Student: The target is a plasmid stabilization system protein from Geotalea uraniireducens: MNKSMKIRFFPSAEAELQDAVNYFNSQCEGLGFEFAAEIQRTIERIISNPEAWTKLSVYCHRCRTKRFPHAVIYYIENNLLFVVSIMHMKREPNSWRTYLPPHKQ

The starting binder is a 124-residue nanobody: QVQLQESGGGLVQAGGSLRLSCTVSGRLPSNFALGWFRQAAGKGREFVAAMSWRSGTTYHTDSVKGRFTISKDSAKNTMYLQMNSLKPEDTAVYYCAHGRQSVFVSTERIYDNWGQGTQVTVSS

The two are predicted to dock like this:
């Protein structure tokens, strides 16, 4: 288990998380906080076994949440977990690629 | 690089108050988080309180909620932790920490830069 791995959210992923939290809280009291907790648990699953999850490109992987129709799009570099997107699985499948610099796409 | 300077620790009797300060310098992103963590002797480092800098949103661990207040002075790039109704179990080295994003502020994983710490000792 890699307990020293740090997390970096892309600005896009940070905004997507906040938007989803606000949305779910507007639908049911406290649901957005449950969503944030589920994203945090998903990130811990990634850190525990970073290569176990669906590979989307040379660098990027996707790990689905267990309780919501969302996935964490990420890559790992230099013992840092970069969270590229927190996306609903019904969104355009490649929408996250524009968040990356060309050499990571 | 971001640098952090803590101050305000000391010895205080149970029921007393202290105010910790953390001044941030260096190249700061447009949004960031500052957090307070503490480590008692022989224990792991634990989350105390944090603030998302731009929004001013604050977070506290349950054991300090209602007793500790986090605030800022944006002009001085300084975060404060006002600690009231102090208990012996609050005794610890208190660390200020800086992270580049304002999400998941209660986990050490988002904090990249840490101060040297300031000792708070609460006697019975």
């Amino acid at each position: 288990m890699n307990k020293s791995m740090k997390i970096r959210f892309f600005p896009s992923a940070e905004a997507e998380l906040q938007d989803a939290v606000n949305y779910f809280n507007s639908q049911c009291e406290g649901l957005g906080f449950e969503f944030a907790a589920e994203i945090q648990r998903t990130i811990e699953r990634i850190i525990s076994n970073p290569e176990a999850w669906t590979k989307l490109s040379v660098y990027c992987h996707r790990c689905r949440t267990k309780r919501f129709p969302h996935a964490v799009i990420y890559y790992i570099e230099n013992n840092l977990l970069f969270v590229v997107s927190i996306m609903h699985m019904k969104r355009e499948p490649n929408s996250w690629r524009t968040y990356l610099p060309p050499h990571k796409q | 690089q971001v640098q952090l300077q803590e101050s305000g620790g000391g010895l205080v009797q149970a029921g007393g108050s202290l105010r910790l300060s953390c001044t941030v310098s260096g190249r700061l992103p447009s949004n960031f988080a500052l957090g307070w963590f503490r480590q008692a002797a022989g224990k792991g480092r634990e989350f105390v309180a944090a603030m998302s800098w731009r929004s001013g949103t604050t977070y506290h661990t349950d054991s300090v909620k209602g007793r500790f207040t986090i605030s800022k002075d944006s002009a001085k790039n300084t975060m404060y932790l006002q600690m009231n109704s102090l208990k012996p179990e609050d005794t610890a080295v208190y660390y200020c920490a800086h992270g580049r994003q304002s999400v998941f502020v209660s986990t050490e994983r988002i904090y990249d830069n840490w101060g040297q710490g300031t000792q708070v000792t609460v006697s019975s």

Where do they meet?

Tutor: The structures here are predictions, and every binding outcome is computed from them rather than measured. Numbering runs sequentially along each chain, without an antibody scheme. The nanobody's CDR3 loop lies against the target's N-terminal loop, the strand from Lys6 to Phe9, and helical residues including Glu14, Leu17, Gln40 and Ile47.

Student: In CDR3, Gln101 contacts target Arg8 and Phe9, while Val105 has no steady partner. If I introduce Q101G/V105I, does binding go down?

Tutor: No, predicted binding rises greatly, and this becomes the parent. The pose shifts: Ile105 meets target Phe9, Leu17 and Gln40, binder Tyr59 reaches target Phe33, and binder Arg100 pairs backbones with Phe9. Glycine may make room while isoleucine fills a hydrophobic patch, but neither is tested alone.

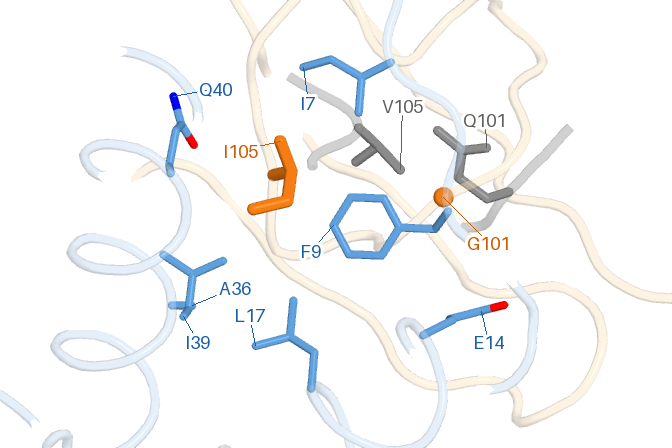
Q101G/V105I near target Phe9, Glu14, Leu17 and Gln40, with old side chains gray, new ones orange and target residues blue. Only one of the repeated predictions is pictured each time, with dashes for its possible hydrogen bonds; only those that persist from model to model count as bonds in the text.

Student: Binder Tyr111 hydrogen-bonds through its backbone to target Lys6. Is Y111W an upgrade?

Tutor: No, a large predicted downgrade. Tryptophan keeps that bond, so the contacts don't explain the loss.

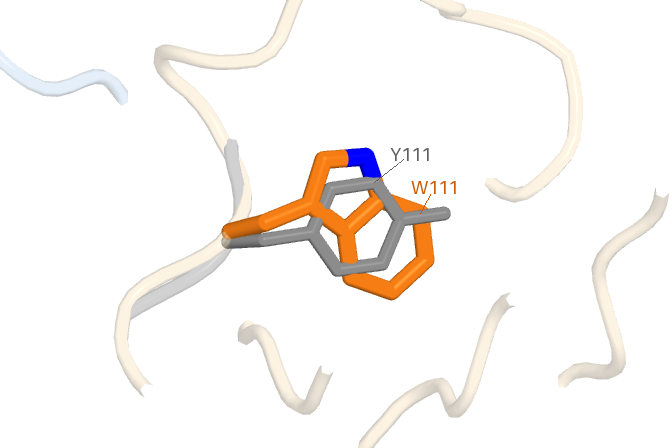
Y111W, with no target residue close enough to draw.

Student: Binder Phe104 now rests against target Gln18, Val21, Phe33 and Ala36. I only have budget for mutants that improve binding. Does F104Y qualify?

Tutor: It qualifies; predicted binding goes up, making this the parent. The ring keeps its packing and adds a hydrogen bond to Gln18, so the hydroxyl probably suits this patch's polar edge.

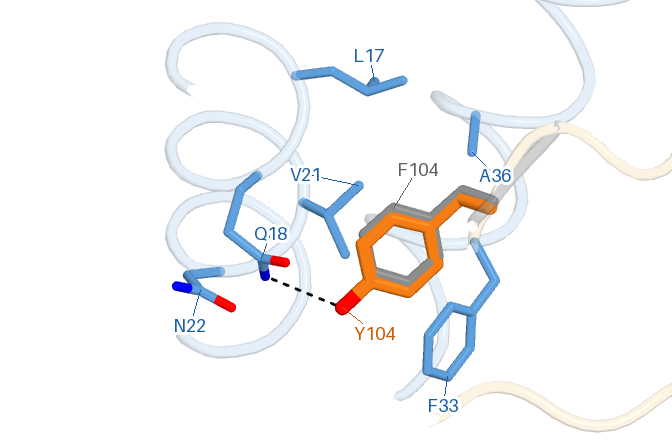
F104Y among target Gln18, Val21, Phe33 and Ala36.

Student: Binder Gly101 only grazes target Phe9 and Glu14. So if I introduce G101E, does binding go down?

Tutor: Yes, it drops sharply in the prediction, and no reliable pose emerges. Glutamate may crowd the loop and repel Glu14.

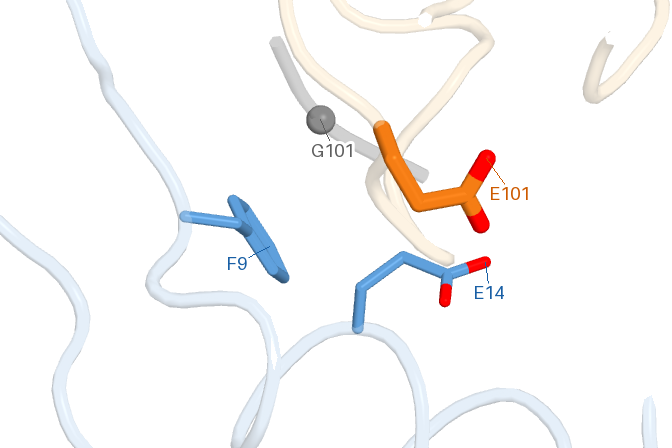
G101E laid onto the parent's pose, beside target Phe9 and Glu14.

Student: Binder Ile105 sits against target Phe9, Leu17 and Gln40. Is I105T an upgrade?

Tutor: No, a steep computed downgrade. Threonine retains only Phe9, and binder Arg100 loses its backbone bond. This patch apparently needs a larger, nonpolar side chain.

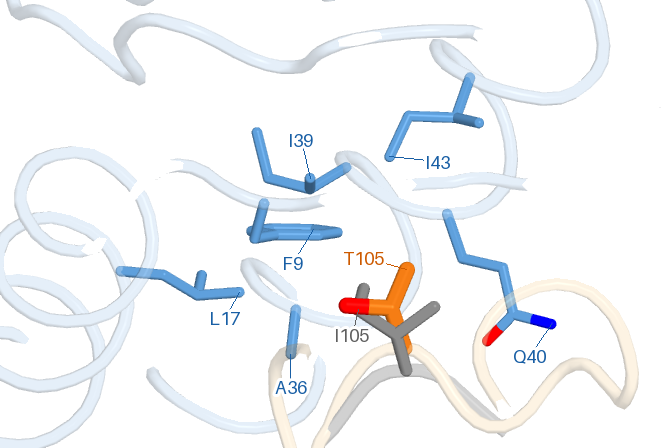
I105T near target Phe9, Leu17 and Gln40.

Student: Binder Ser106 hydrogen-bonds to target Gln40. Binder Arg109 bonds to the backbone of target Asn2, Lys3, Met5 and Ile7, and leans on Ile47. Does S106Y/R109D earn a place in my budget?

Tutor: It doesn't; predicted binding falls greatly, with no trustworthy pose. Aspartate probably cannot replace arginine's hydrogen-bond donors, and tyrosine may crowd Gln40, but their effects aren't separated.

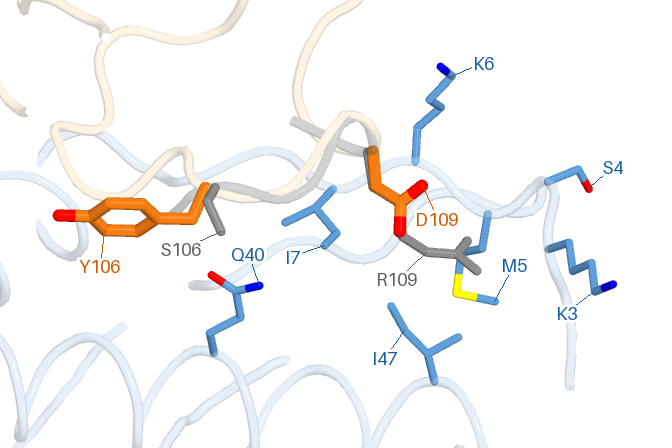
S106Y/R109D laid onto the parent's pose, near target Lys3, Met5, Ile7 and Gln40.

Student: Tyr59 in CDR2 touches target Phe33, and binder Gly101 lies near target Glu14. With Y59N/G101E, does binding go down?

Tutor: Yes, it is predicted to drop heavily. Asn59 still touches Phe33, but Glu101 presses against the similarly charged Glu14, and binder Arg100 loses its backbone bond. Repulsion is plausible, and G101E already does badly alone.

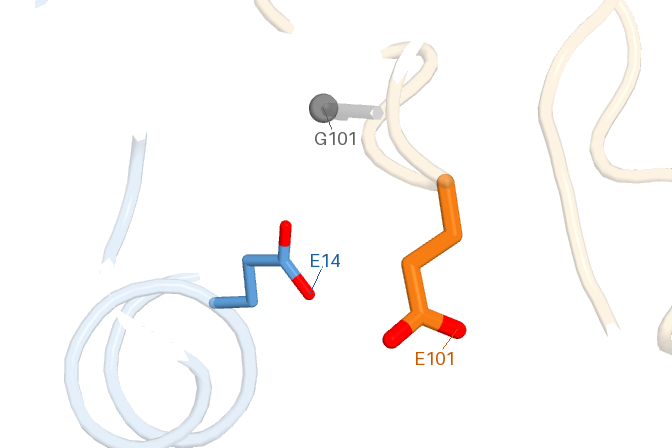
G101E beside target Glu14, with the parent laid onto the new pose.

Student: Is G101L/I105T an upgrade? It replaces both the binder's glycine near target Glu14 and its isoleucine on target Phe9 and Leu17.

Tutor: No, a major predicted downgrade, without a dependable pose. I105T alone is costly, so leucine's share is unknown, though crowding is possible.

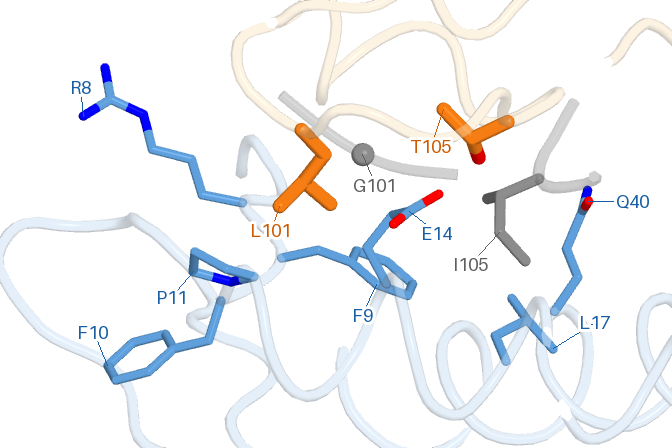
G101L/I105T laid onto the parent's pose, near target Phe9, Glu14 and Leu17.

Student: Binder Tyr104 bonds to target Gln18, while binder Thr107 brushes target Ile7 and Gln40. Does Y104F/T107Q qualify for my budget?

Tutor: It doesn't; modelled binding goes far down. Phe104 moves toward target Phe9 and Leu17, binder Ile105 loses Phe9, and Gln107 just skims Gln40. The hydroxyl may help locate the ring, although Gln107 could also contribute to the loss.

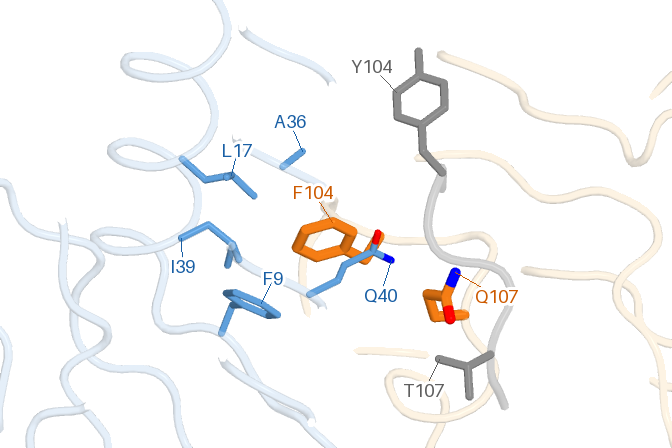
Y104F/T107Q near target Phe9, Leu17 and Gln40, with the parent laid onto the new pose.

Student: Binder Ile110 rests on target Ile7. If I introduce I110F, does binding go down?

Tutor: Yes, predicted binding drops a long way. The ring touches both Ile7 and target Phe9, but binder Arg100 loses its backbone bond to Phe9. The added bulk may disturb that pairing.

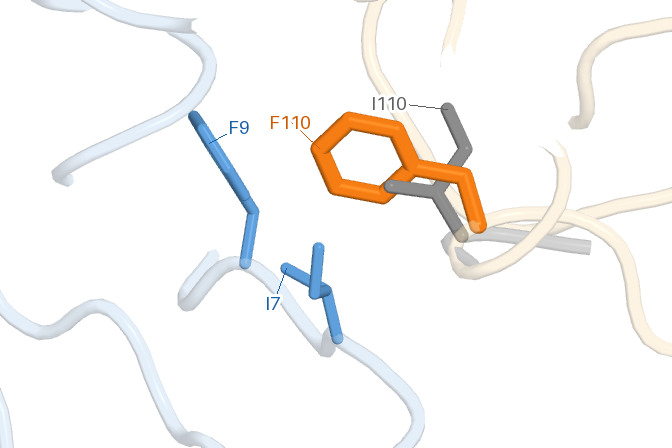
I110F beside target Ile7 and Phe9.

Student: Binder Thr107 has only glancing contact with target Ile7 and Gln40. Is T107E an upgrade?

Tutor: No, a severe computed downgrade, with the pose uncertain. Such light contacts don't explain it, though a charge near nonpolar Ile7 might be costly.

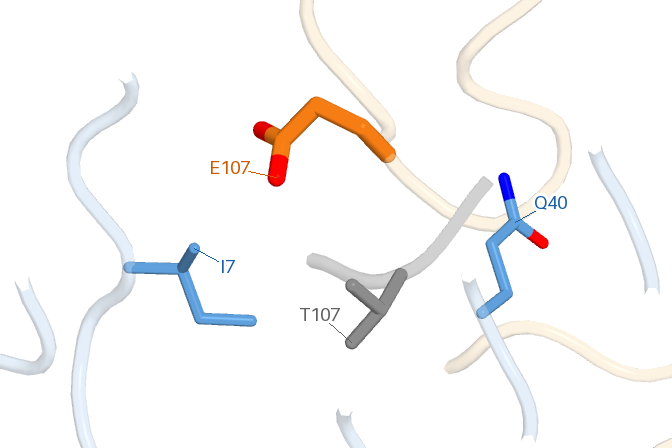
T107E near target Ile7 and Gln40.

Student: Binder Tyr104 covers target Val21 and Phe33, and binder Tyr111 bonds to target Lys6. Does Y104D/Y111F make my budget?

Tutor: It doesn't; expected binding plunges, and no convincing pose remains. Putting aspartate on a hydrophobic patch is the likelier cause, but neither mutation is isolated.

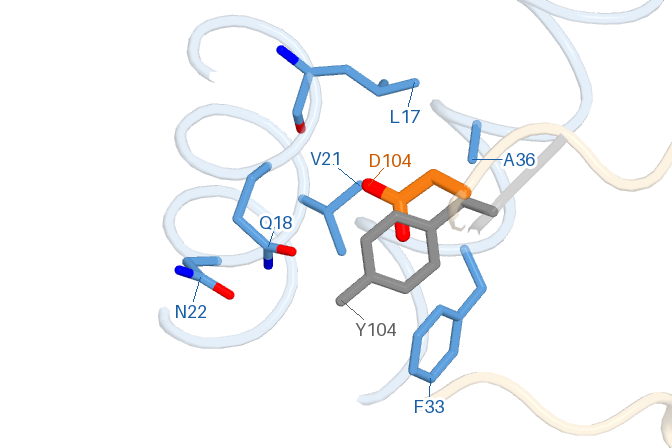
Y104D laid onto the parent's pose, among target Gln18, Val21, Phe33 and Ala36.

Student: Arg54 in CDR2 has no lasting target contact, and binder Ser106 bonds to target Gln40 through backbone and side chain. With R54S/S106T, does binding go down?

Tutor: No, it goes up in the prediction, and both mutations join the parent. Ser54 also lacks a steady partner, and Thr106 keeps the Gln40 bonds. Branched threonine might steady the loop, but the contacts don't reveal which change helps.

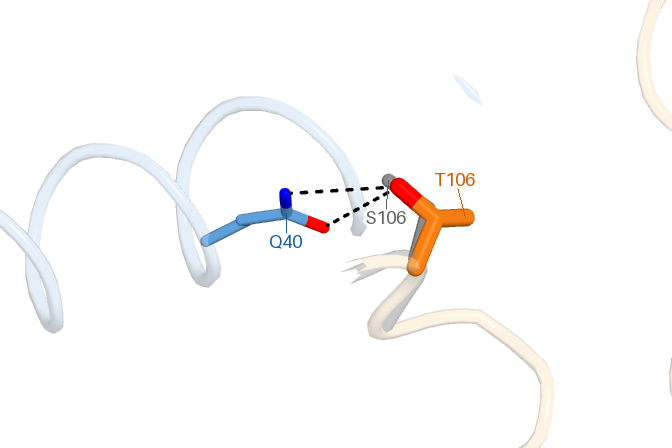
S106T beside target Gln40.

Student: Binder Arg109 still holds the backbone of target Asn2, Lys3, Met5 and Ile7. Is R109W an upgrade?

Tutor: No, a large predicted downgrade, leaving no credible pose. A rigid indole probably cannot reproduce arginine's flexible reach and spread of hydrogen bonds.

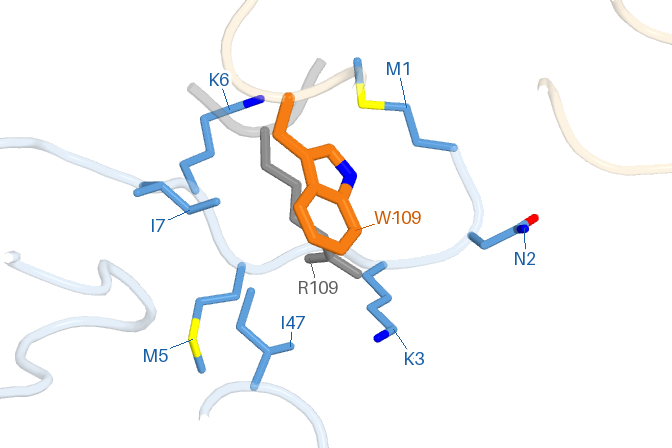
R109W near target Asn2, Lys3, Met5, Ile7 and Ile47.

Student: Binder Thr106 bonds to target Gln40, and neighbouring Thr107 grazes target Ile7 and Gln40. Does T106H/T107I qualify for the budget?

Tutor: It doesn't; computed binding falls steeply, and the pose is unresolved. Histidine may fit poorly where small hydroxyl residues work, though isoleucine could share the blame.

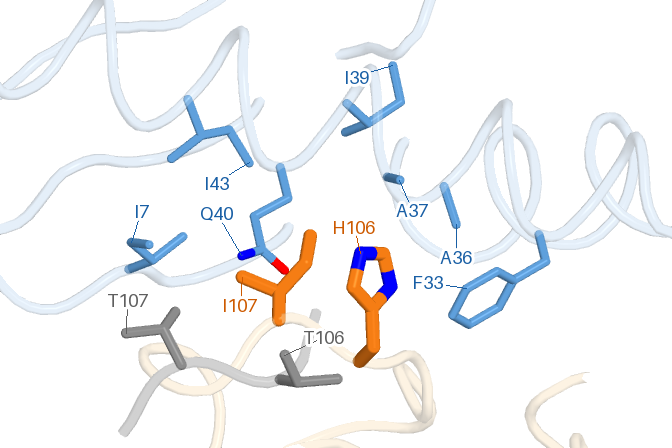
T106H/T107I near target Ile7, Ala36, Gln40 and Ile43.

Student: Binder Arg100 pairs backbones with target Phe9 but sits near the positive target Arg8. Binder Glu108 hardly meets target Lys6. If I introduce R100Y/E108P, does binding go down?

Tutor: No, predicted binding holds about steady, so the parent stays. Tyr100 keeps the backbone bond, and Pro108 remains peripheral. Removing the like charge brings no net gain in this pair, perhaps because the backbone matters more.

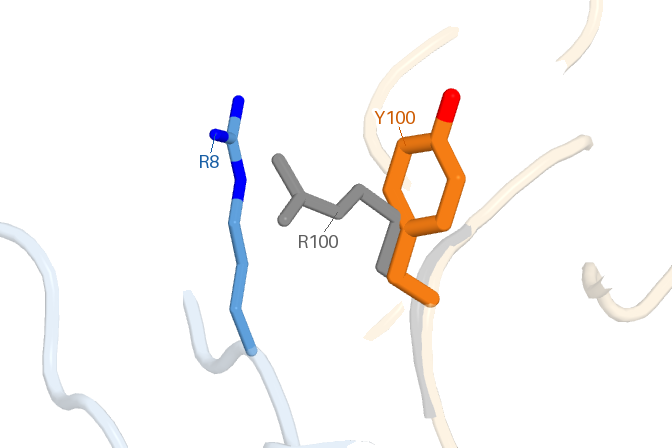
R100Y beside target Arg8.

Student: Take binder Arg100 again, by target Arg8 and Phe9, along with binder Thr106 on target Gln40. Is R100E/T106Q an upgrade?

Tutor: No, a big modelled downgrade. Glu100 forms no salt bridge with Arg8 and loses the Phe9 backbone bond, while Gln106 holds Gln40 only through its backbone. Either loss could matter.

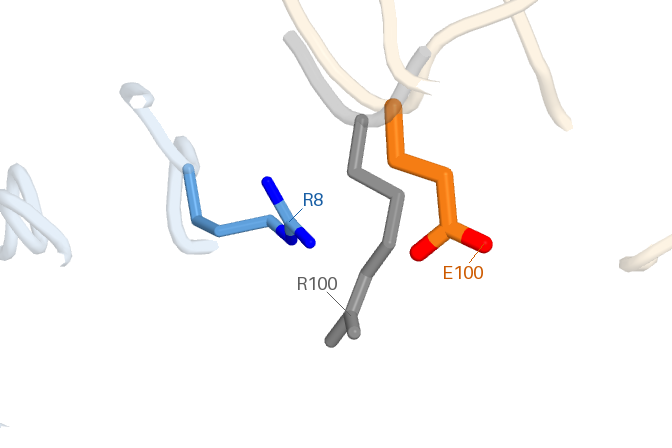
R100E beside target Arg8.

Student: Binder Arg109 spans the target's N-terminal loop, Ile7 and Ile47. Does R109S qualify for my budget?

Tutor: It doesn't; predicted binding goes down. Serine keeps the backbone pairing and packing with Ile7 but loses the loop and Ile47. Retaining that pairing may explain why it suffers less than tryptophan.

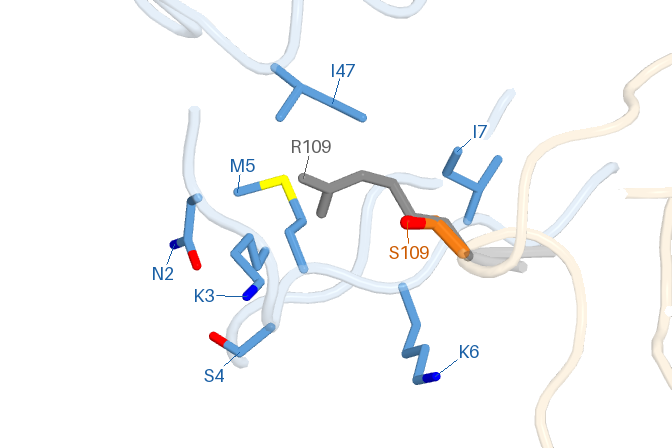
R109S near target Asn2, Lys3, Met5, Ile7 and Ile47.

Student: Which design comes out best?

Tutor: The one carrying R54S/Q101G/F104Y/V105I/S106T. It has a confidently modelled interface and is predicted to bind far better than the start: QVQLQESGGGLVQAGGSLRLSCTVSGRLPSNFALGWFRQAAGKGREFVAAMSWSSGTTYHTDSVKGRFTISKDSAKNTMYLQMNSLKPEDTAVYYCAHGRGSVYITTERIYDNWGQGTQVTVSS

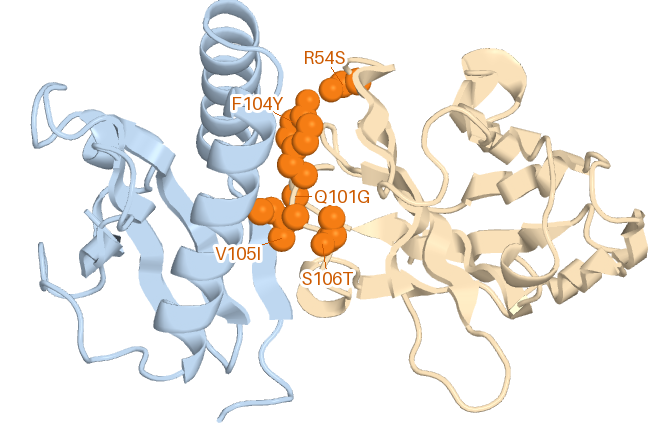
The final complex, with the target pale blue, the binder pale orange and side chains that differ from the start as orange spheres.

Student: So what does this target want from a binder?

Tutor: The predictions favor a CDR3 that covers the hydrophobic face of the helices while bonding along the strand. For packing, they favor tyrosine at 104, with its ring on target Val21, Phe33 and Ala36 and its hydroxyl at Gln18, and nonpolar isoleucine at 105 against target Phe9 and Leu17. They also favor glycine at 101, a small hydroxyl residue at 106 for target Gln40, and arginine at 109 to reach the N-terminal loop.

Along the strand, the backbones of binder residues 100, 109 and 111 hold target Phe9, Ile7 and Lys6, and binder Asp112 forms a salt bridge with target Arg8. Several poor mutants lose the Phe9 backbone bond, so it looks worth protecting. The predictions argue against glutamate at 101 or 107, threonine at 105, replacing Arg109, and extra aromatic bulk at 110 or 111.